The starting design is a 93-residue minibinder that lays one strand along the edge of a sheet in its target, bacterial O-acetyl-ADP-ribose deacetylase. A helix and a neighbouring strand rest against the target's helices.

Target sequence: MDGAIHRAGGPAILRECREIRRTRHPDGLPAGRAVTTGGGNLKARFVIHTVGPVWRGGSAGEDGVLADAYRSSIREAEAKGLSSLAFPAISTGVYGFPKDRAARIVAGLLKDYFLGGPKLSRIRMVFFSAADAEIFLKEAAPLLTGSP

Starting design: QRRRERVLFLDDDGDGDAAYEIDIDYDPGAGGPFFANLVARRRRSRRVRRSLRALLRAALRIFRRYSRRRRRRAYVIHIQRGDDYFRIRLEIR

Here is the predicted structure of the unmutated complex.
């Protein structure tokens, strides 16, 4: 999550991100980690910032880092007492993570999450093309609706 | 005009017990959001799993057909836990 959120949310979000960087992440937020700020000028109560992996072919631990980015974000939302969380597609744009592979990873972690006593009641996956939403649905729905 | 398409209940090996249902409800003339609900109650056999894939394919065809002419749309997949099932809801905004 990056500069577009900062521009829309105004200086309060940026100030809060600088403080988190200074005190908790002086070398930048590690991939797979998440931090929370207030919503600033945005309609959301909170904004969760996370860093997904850059795709390097699949043998550098990218699957695990992607899963950690989602899990860390969920933990941040739970710590704020939220009941729902919306995600963009993490790492499947410029970062190059294959969309079908990412969908399978996300479906698996969401299934485990919802079966393990979730505090969130709803997770929303937000896409800006029908093709990307279709890939996610095709890969995720059988996993989410199947038995553990 | 409101339009409703129902996907038939799938029968698990002919025993009459419905495994899955999909409701598709939309209003193509009003320009409002399109919704499709997939409710999975159980999966007991490979035959049922193959039928679920066919149902998902049909739902995606309808989803794709009604999303095709829209600009700057958000496509939201809601994932919720029901009592003993998962609910997946498709939304075009």
């Amino acid at each position: 999550m990056d500069g577009a959120i900062h521009r829309a949310g105004g200086p309060a979000i940026l100030r809060e991100c600088r403080e988190i960087r200074r005190t908790r992440h002086p070398d930048g937020l590690p991939a797979g980690r998440a931090v929370t700020t207030g919503g600033g000028n945005l309609k959301a109560r909170f904004v969760i910032h996370t860093v997904g992996p850059v795709w390097r072919g699949g043998s550098a631990g990218e699957d695990g880092v992607l899963a950690d980015a989602y899990r860390s974000s969920i933990r941040e939302a739970e710590a704020k007492g939220l009941s729902s969380l919306a995600f963009p597609a993490i790492s499947t744009g410029v970062y190059g993570f294959p969309k079908d592979r990412a969908a399978r990873i996300v479906a698996g972690l969401l299934k485990d999450y919802f079966l393990g006593g979730p505090k969130l009641s709803r997770i929303r996956m937000v896409f800006f093309s029908a093709a990307d939403a279709e890939i996610f649905l095709k890969e995720a729905a059988p996993l989410l609706t199947g038995s553990p | 005009q409101r339009r409703r398409e129902r996907v038939l209940f799938l029968d698990d090996d002919g025993d009459g017990d419905a495994a899955y249902e999909i409701d598709i409800d939309y209003d193509p003339g009003a320009g409002g959001p399109f919704f499709a609900n997939l409710v999975a109650r159980r999966r007991r056999s490979r035959r049922v799993r193959r039928s679920l894939r066919a149902l998902l394919r049909a739902a995606l065809r309808i989803f794709r057909r009604y999303s095709r002419r829209r600009r700057r749309r958000a496509y939201v997949i809601h994932i919720q836990r029901g009592d003993d099932y998962f609910r997946i809801r498709l939304e075009i905004r």

All structures and effects on binding here are computed, not measured. Each mutant alters the binder and is compared with the parent sequence, the best design so far.

Binder Leu56 touches target Ala141 and Pro142, Gln80 meets target Arg122, and Gly31 sits in a loop without lasting contact. True or false: G31T+L56M+Q80E would outperform the parent sequence?

Prediction: True, by far, and all three changes are kept. Met56 reaches target Leu137, Ala141 and Leu144, Glu80 forms a salt bridge with Arg122, and Thr31 stays clear. Hydrophobic fit and charge pairing may both help, but their effects cannot be separated.

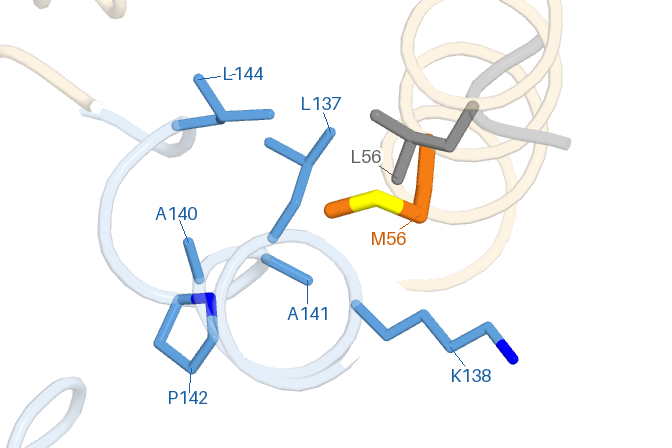
L56M near target Leu137, Ala141 and Leu144, with the old side chain gray, the new orange and target residues blue. Throughout, dashed lines are the polar contacts of just the one model drawn; the discussion ignores those that don't recur across predictions.

Binder Ile79 contacts target Phe114, Phe136 and Leu143, and its backbone bonds to Ile123. With I79D, would the binder hold on more firmly?

Prediction: No, far less firmly. The pose shifts and Asp79 loses contact, probably because a charge is costly in this oily pocket.

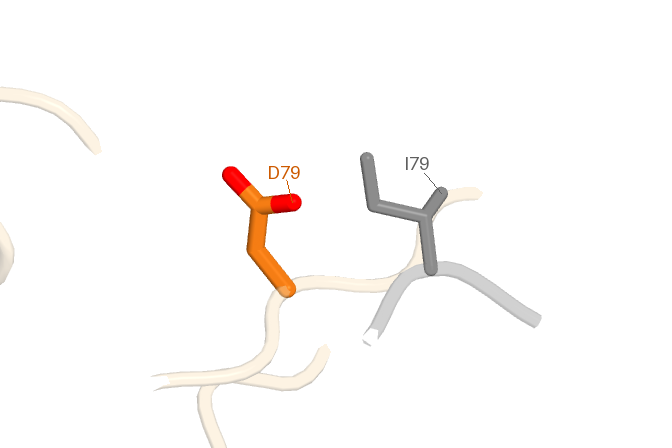
I79D, with the old binder overlaid on the new pose and no target residue nearby.

Binder Phe63 covers target Ala130, Ala133, Glu134 and Leu137. Is F63A better, worse or a tie?

Prediction: Much worse. Ala63 makes no lasting contact, apparently too small to span this helical surface.

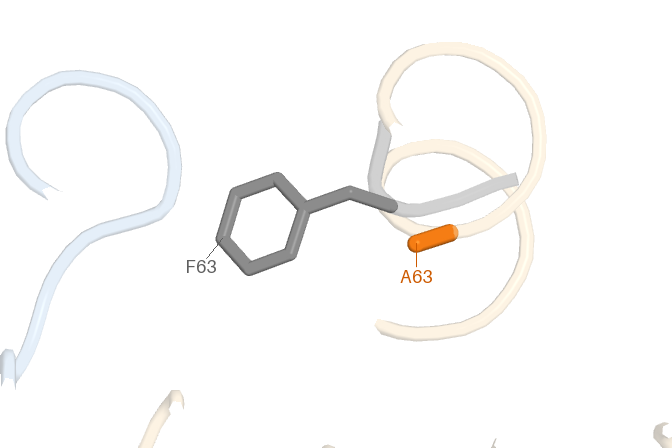
F63A, with the old binder overlaid on the new pose and no target residue nearby.

Binder Ile88 rests against target Leu144. If the binder carried I88R, would binding strengthen?

Prediction: No, it would weaken greatly. No reliable pose emerges, though a charged side chain plausibly suits this hydrophobic spot poorly.

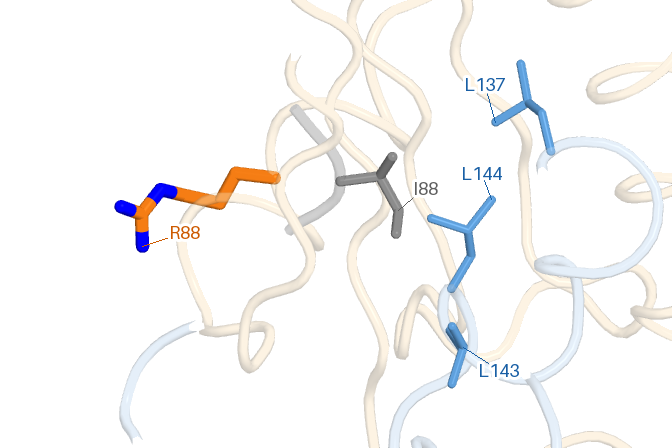
I88R overlaid on the earlier pose, near target Leu137, Leu143 and Leu144.

Binder Arg64 and Glu80 form salt bridges with target Glu134 and Arg122, respectively. Tyr75 lies along target Phe127 to Ala130 and touches Ala133. Would R64I+Y75H+E80A make binding worse or better?

Prediction: Far worse. The pose is uncertain. Losing two charges and shrinking a ring could all matter, and no single change can be blamed.

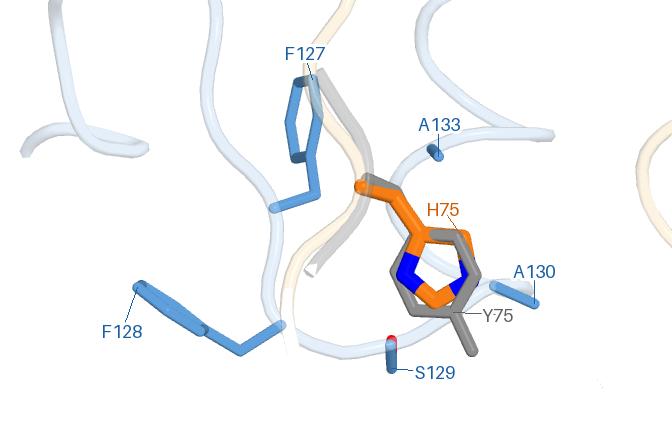
Y75H near target Phe127, Phe128, Ser129, Ala130 and Ala133.

Binder Arg81 leans on target Phe114. True or false: R81N would outperform the parent sequence?

Prediction: False, they roughly tie, and Arg81 stays. Asn81 still touches Phe114 and adds a backbone hydrogen bond to target Ser121, suggesting that positive charge is dispensable here.

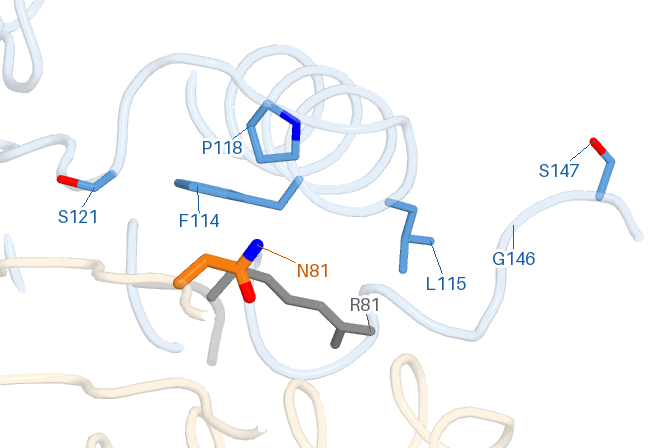
R81N near target Phe114, Leu115 and Ser121.

Binder Val76 touches target Arg124 and Val126. With V76A, would the binder hold on more firmly?

Prediction: Yes, and the change is kept. Ala76 retains only Arg124, while binder Met56 loses target Leu137. The contacts do not explain the gain.

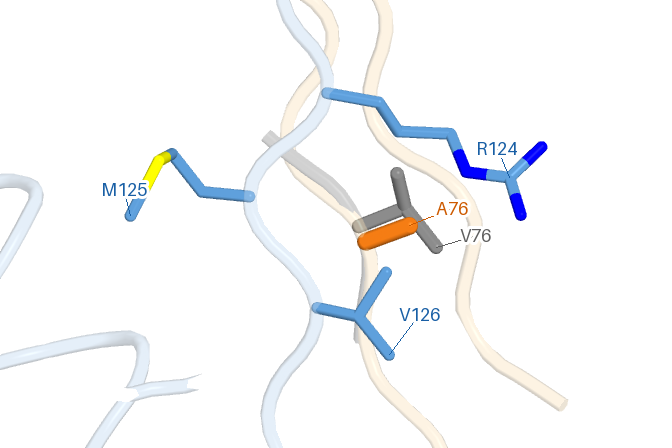
V76A near target Arg124, Met125 and Val126.

Binder Ile79 now meets target Phe114 and Phe136, keeping its backbone bond to Ile123. Is I79A better, worse or a tie?

Prediction: Much worse. The binder repositions and Ala79 loses contact. Together with I79D, this suggests that the pocket needs hydrophobic bulk, beyond mere absence of charge.

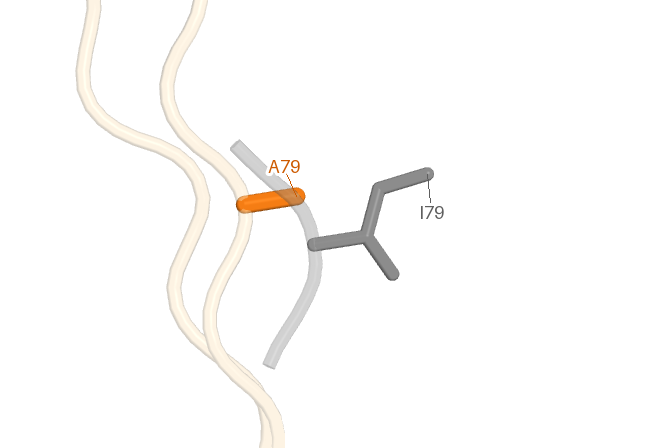
I79A, with the old binder overlaid on the new pose and no target residue nearby.

Binder Phe63 spans the target helix at Ala130, Ala133, Glu134 and Leu137, Arg64 pairs with Glu134, and Ala76 touches Arg124. Would F63I+R64Y+A76E strengthen binding?

Prediction: No, it would weaken greatly. Ile63 reaches only Ala130 and Tyr64 just grazes Glu134. Glu76 gains a salt bridge to Arg124 and touches target Val126, but losses along the helix may outweigh this.

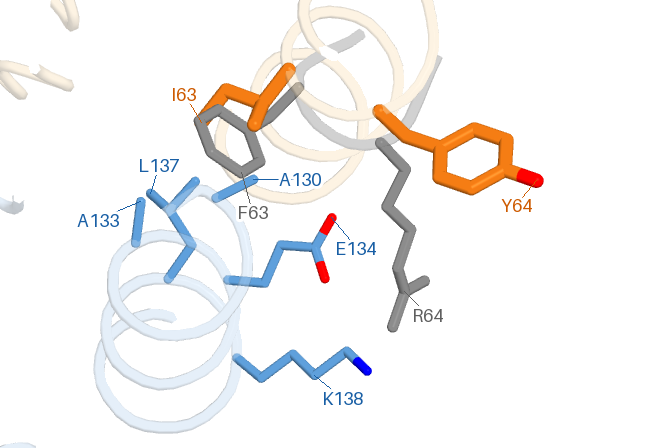
F63I and R64Y near target Ala130, Ala133, Glu134 and Leu137.

Binder Leu90 only brushes target Leu137. Would L90Q make binding worse or better?

Prediction: Far worse. The binder settles differently, with Gln90 against target Thr145. So light an original contact explains little; perhaps leucine supports the binder's own core.

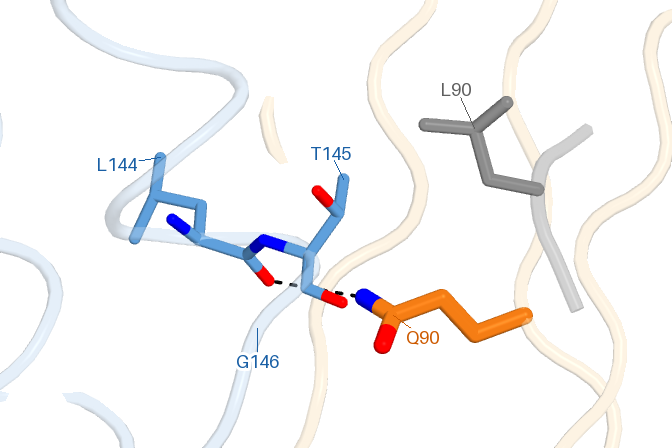
L90Q near target Leu144, Thr145 and Gly146, with the old binder overlaid on the new pose.

Binder Tyr75 lies along target Phe127 to Ala130, its backbone bonded to Phe127. True or false: Y75E would outperform the parent sequence?

Prediction: False, it falls far behind. Glu75 loses contact in an altered pose. The broad ring probably helps seat this end of the strand.

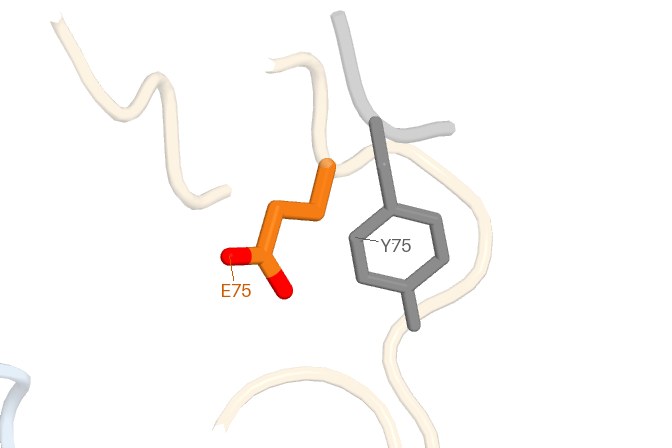
Y75E, with the old binder overlaid on the new pose and no target residue nearby.

Binder Ala58 has no regular partner, Phe63 covers the target helix around Ala133, and His78 touches target Arg124. With A58R+F63A+H78D, would the binder hold on more firmly?

Prediction: No, less firmly. Arg58 and Ala63 stay clear of the target, while Asp78 touches Arg122 and forms a salt bridge with Arg124. The setback is milder than for F63A alone, hinting at compensation, although the parent sequence has also changed.

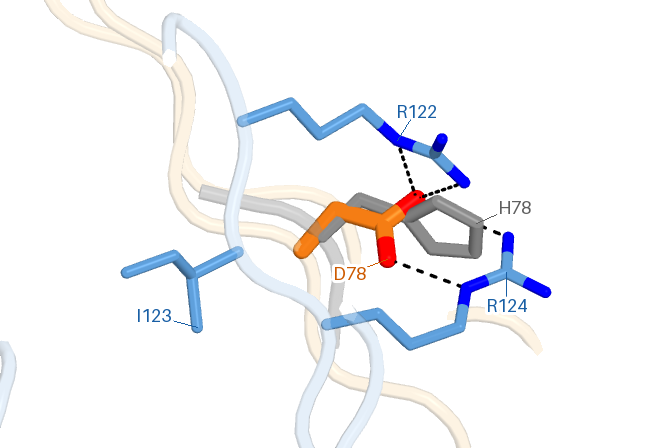
H78D near target Arg122, Ile123 and Arg124.

Binder Ile77 contacts target Phe127, Ala133 and Leu137, and its backbone bonds to Met125. Is I77E better, worse or a tie?

Prediction: Much worse. No dependable pose is found. Burying a carboxylate among these nonpolar side chains is the likely problem.

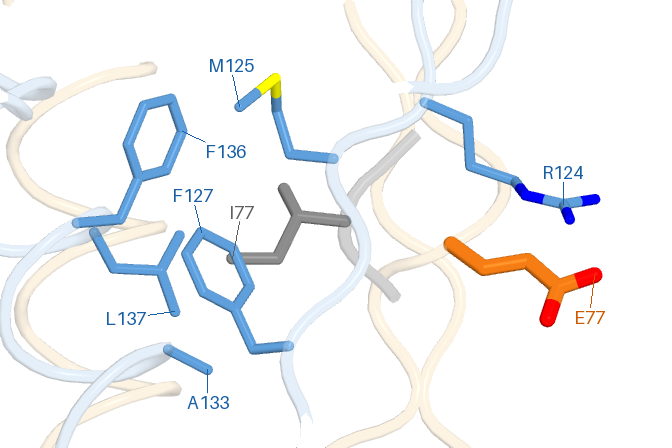
I77E overlaid on the earlier pose, near target Met125, Phe127, Ala133 and Leu137.

Binder Arg64 pairs with target Glu134 but also lies near the like-charged Lys138. If the binder carried R64Q, would binding strengthen?

Prediction: No, it would stay about the same, so Arg64 remains. Gln64 hydrogen-bonds to Glu134, suggesting that a neutral polar partner can replace the salt bridge.

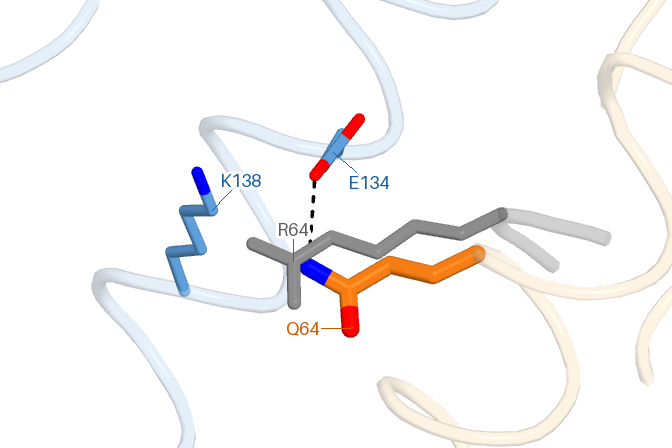
R64Q near target Glu134 and Lys138.

Binder Arg53 rests against target Thr145. Would R53L make binding worse or better?

Prediction: Better, and the change is kept. Leu53 still touches Thr145. Binder Arg49 gains a hydrogen bond to the backbone of target Pro142, and Glu91 a salt bridge to target Arg124, while Glu80 loses its bridge to Arg122. Leucine may seat the helix more snugly.

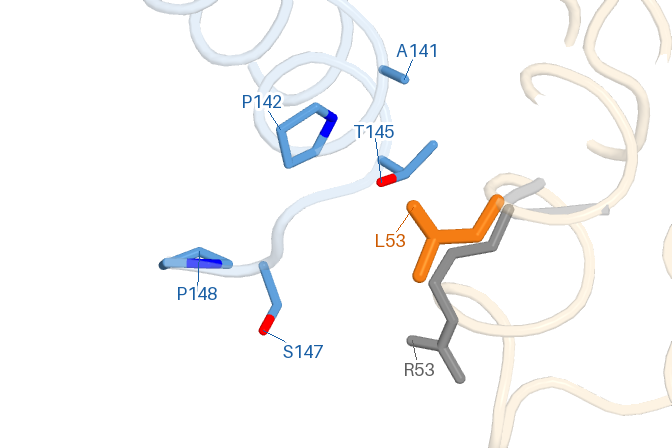
R53L near target Ala141, Pro142 and Thr145.

Binder Arg64 still forms its salt bridge with target Glu134. True or false: R64L would outperform the parent sequence?

Prediction: False, it falls far behind. Leu64 touches Glu134 but cannot hydrogen-bond to it, and binder Arg49 loses its bond to target Pro142. Given the tie with glutamine, polarity seems to matter more than charge.

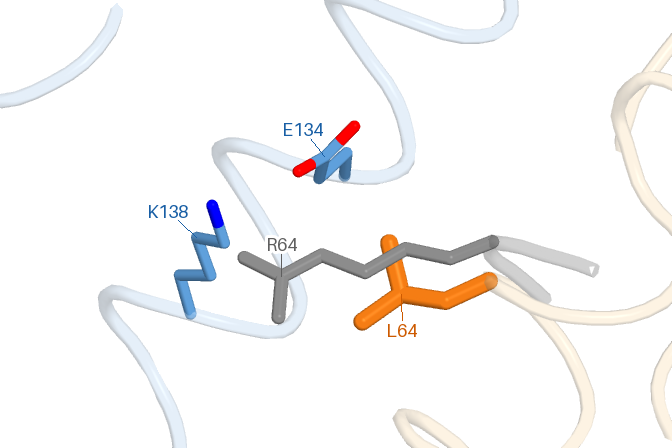
R64L near target Glu134 and Lys138.

Binder Glu91 pairs with target Arg124. With E91K, would the binder hold on more firmly?

Prediction: No, far less firmly. The pose is unreliable, but reversing the charge plausibly turns attraction into repulsion.

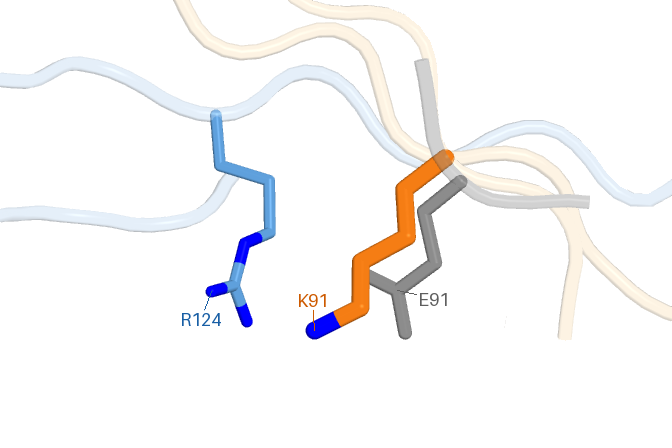
E91K near target Arg124.

Binder Arg81 still leans on target Phe114. Is R81H better, worse or a tie?

Prediction: Worse. His81 keeps that contact, while binder Arg49 loses its bond to target Pro142. Since asparagine was tolerated earlier, lost charge is an unlikely explanation, and the cause remains unclear.

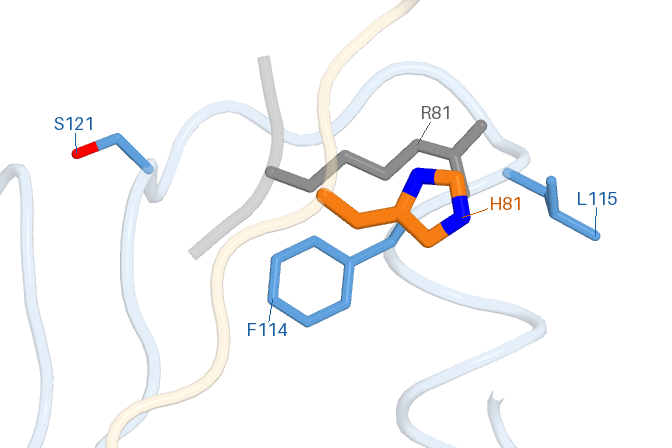
R81H near target Phe114, Leu115 and Ser121.

The best design overall carries G31T+R53L+L56M+V76A+Q80E. It is predicted to bind far better than the start, with a confidently modelled interface.

Final design: QRRRERVLFLDDDGDGDAAYEIDIDYDPGATGPFFANLVARRRRSRRVRRSLLALMRAALRIFRRYSRRRRRRAYAIHIERGDDYFRIRLEIR

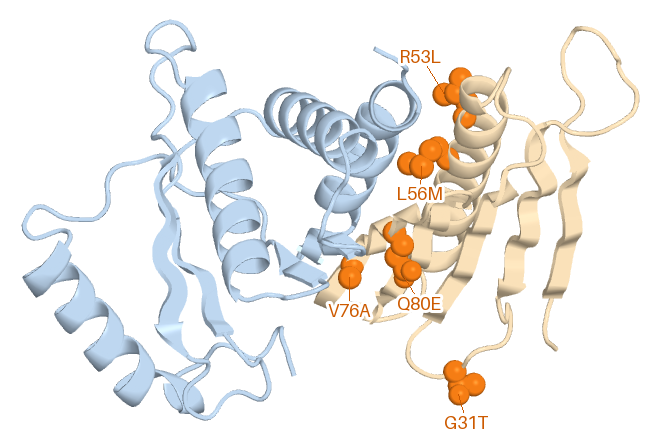
The final complex, with the target pale blue, the binder pale orange and changed side chains as orange spheres.

The predictions favor a binder strand whose backbone pairs with target Ile123, Met125 and Phe127, anchored by Tyr75 and the bulky hydrophobic Ile77 and Ile79. Against the target's helices they favor a large ring at binder position 63, leucine at 53, and hydrophobic residues at 88 and 90. Met56 fits here too, though it is never tested alone.

At the polar edges, they favor arginine or glutamine at binder position 64 for target Glu134, and glutamate at 91 for target Arg124. Alanine beats valine at 76, and arginine or asparagine serves at 81. The changes to avoid are shrinking the anchors, putting charge into hydrophobic sites, leaving target Glu134 without a polar partner, and placing a positive charge opposite target Arg124.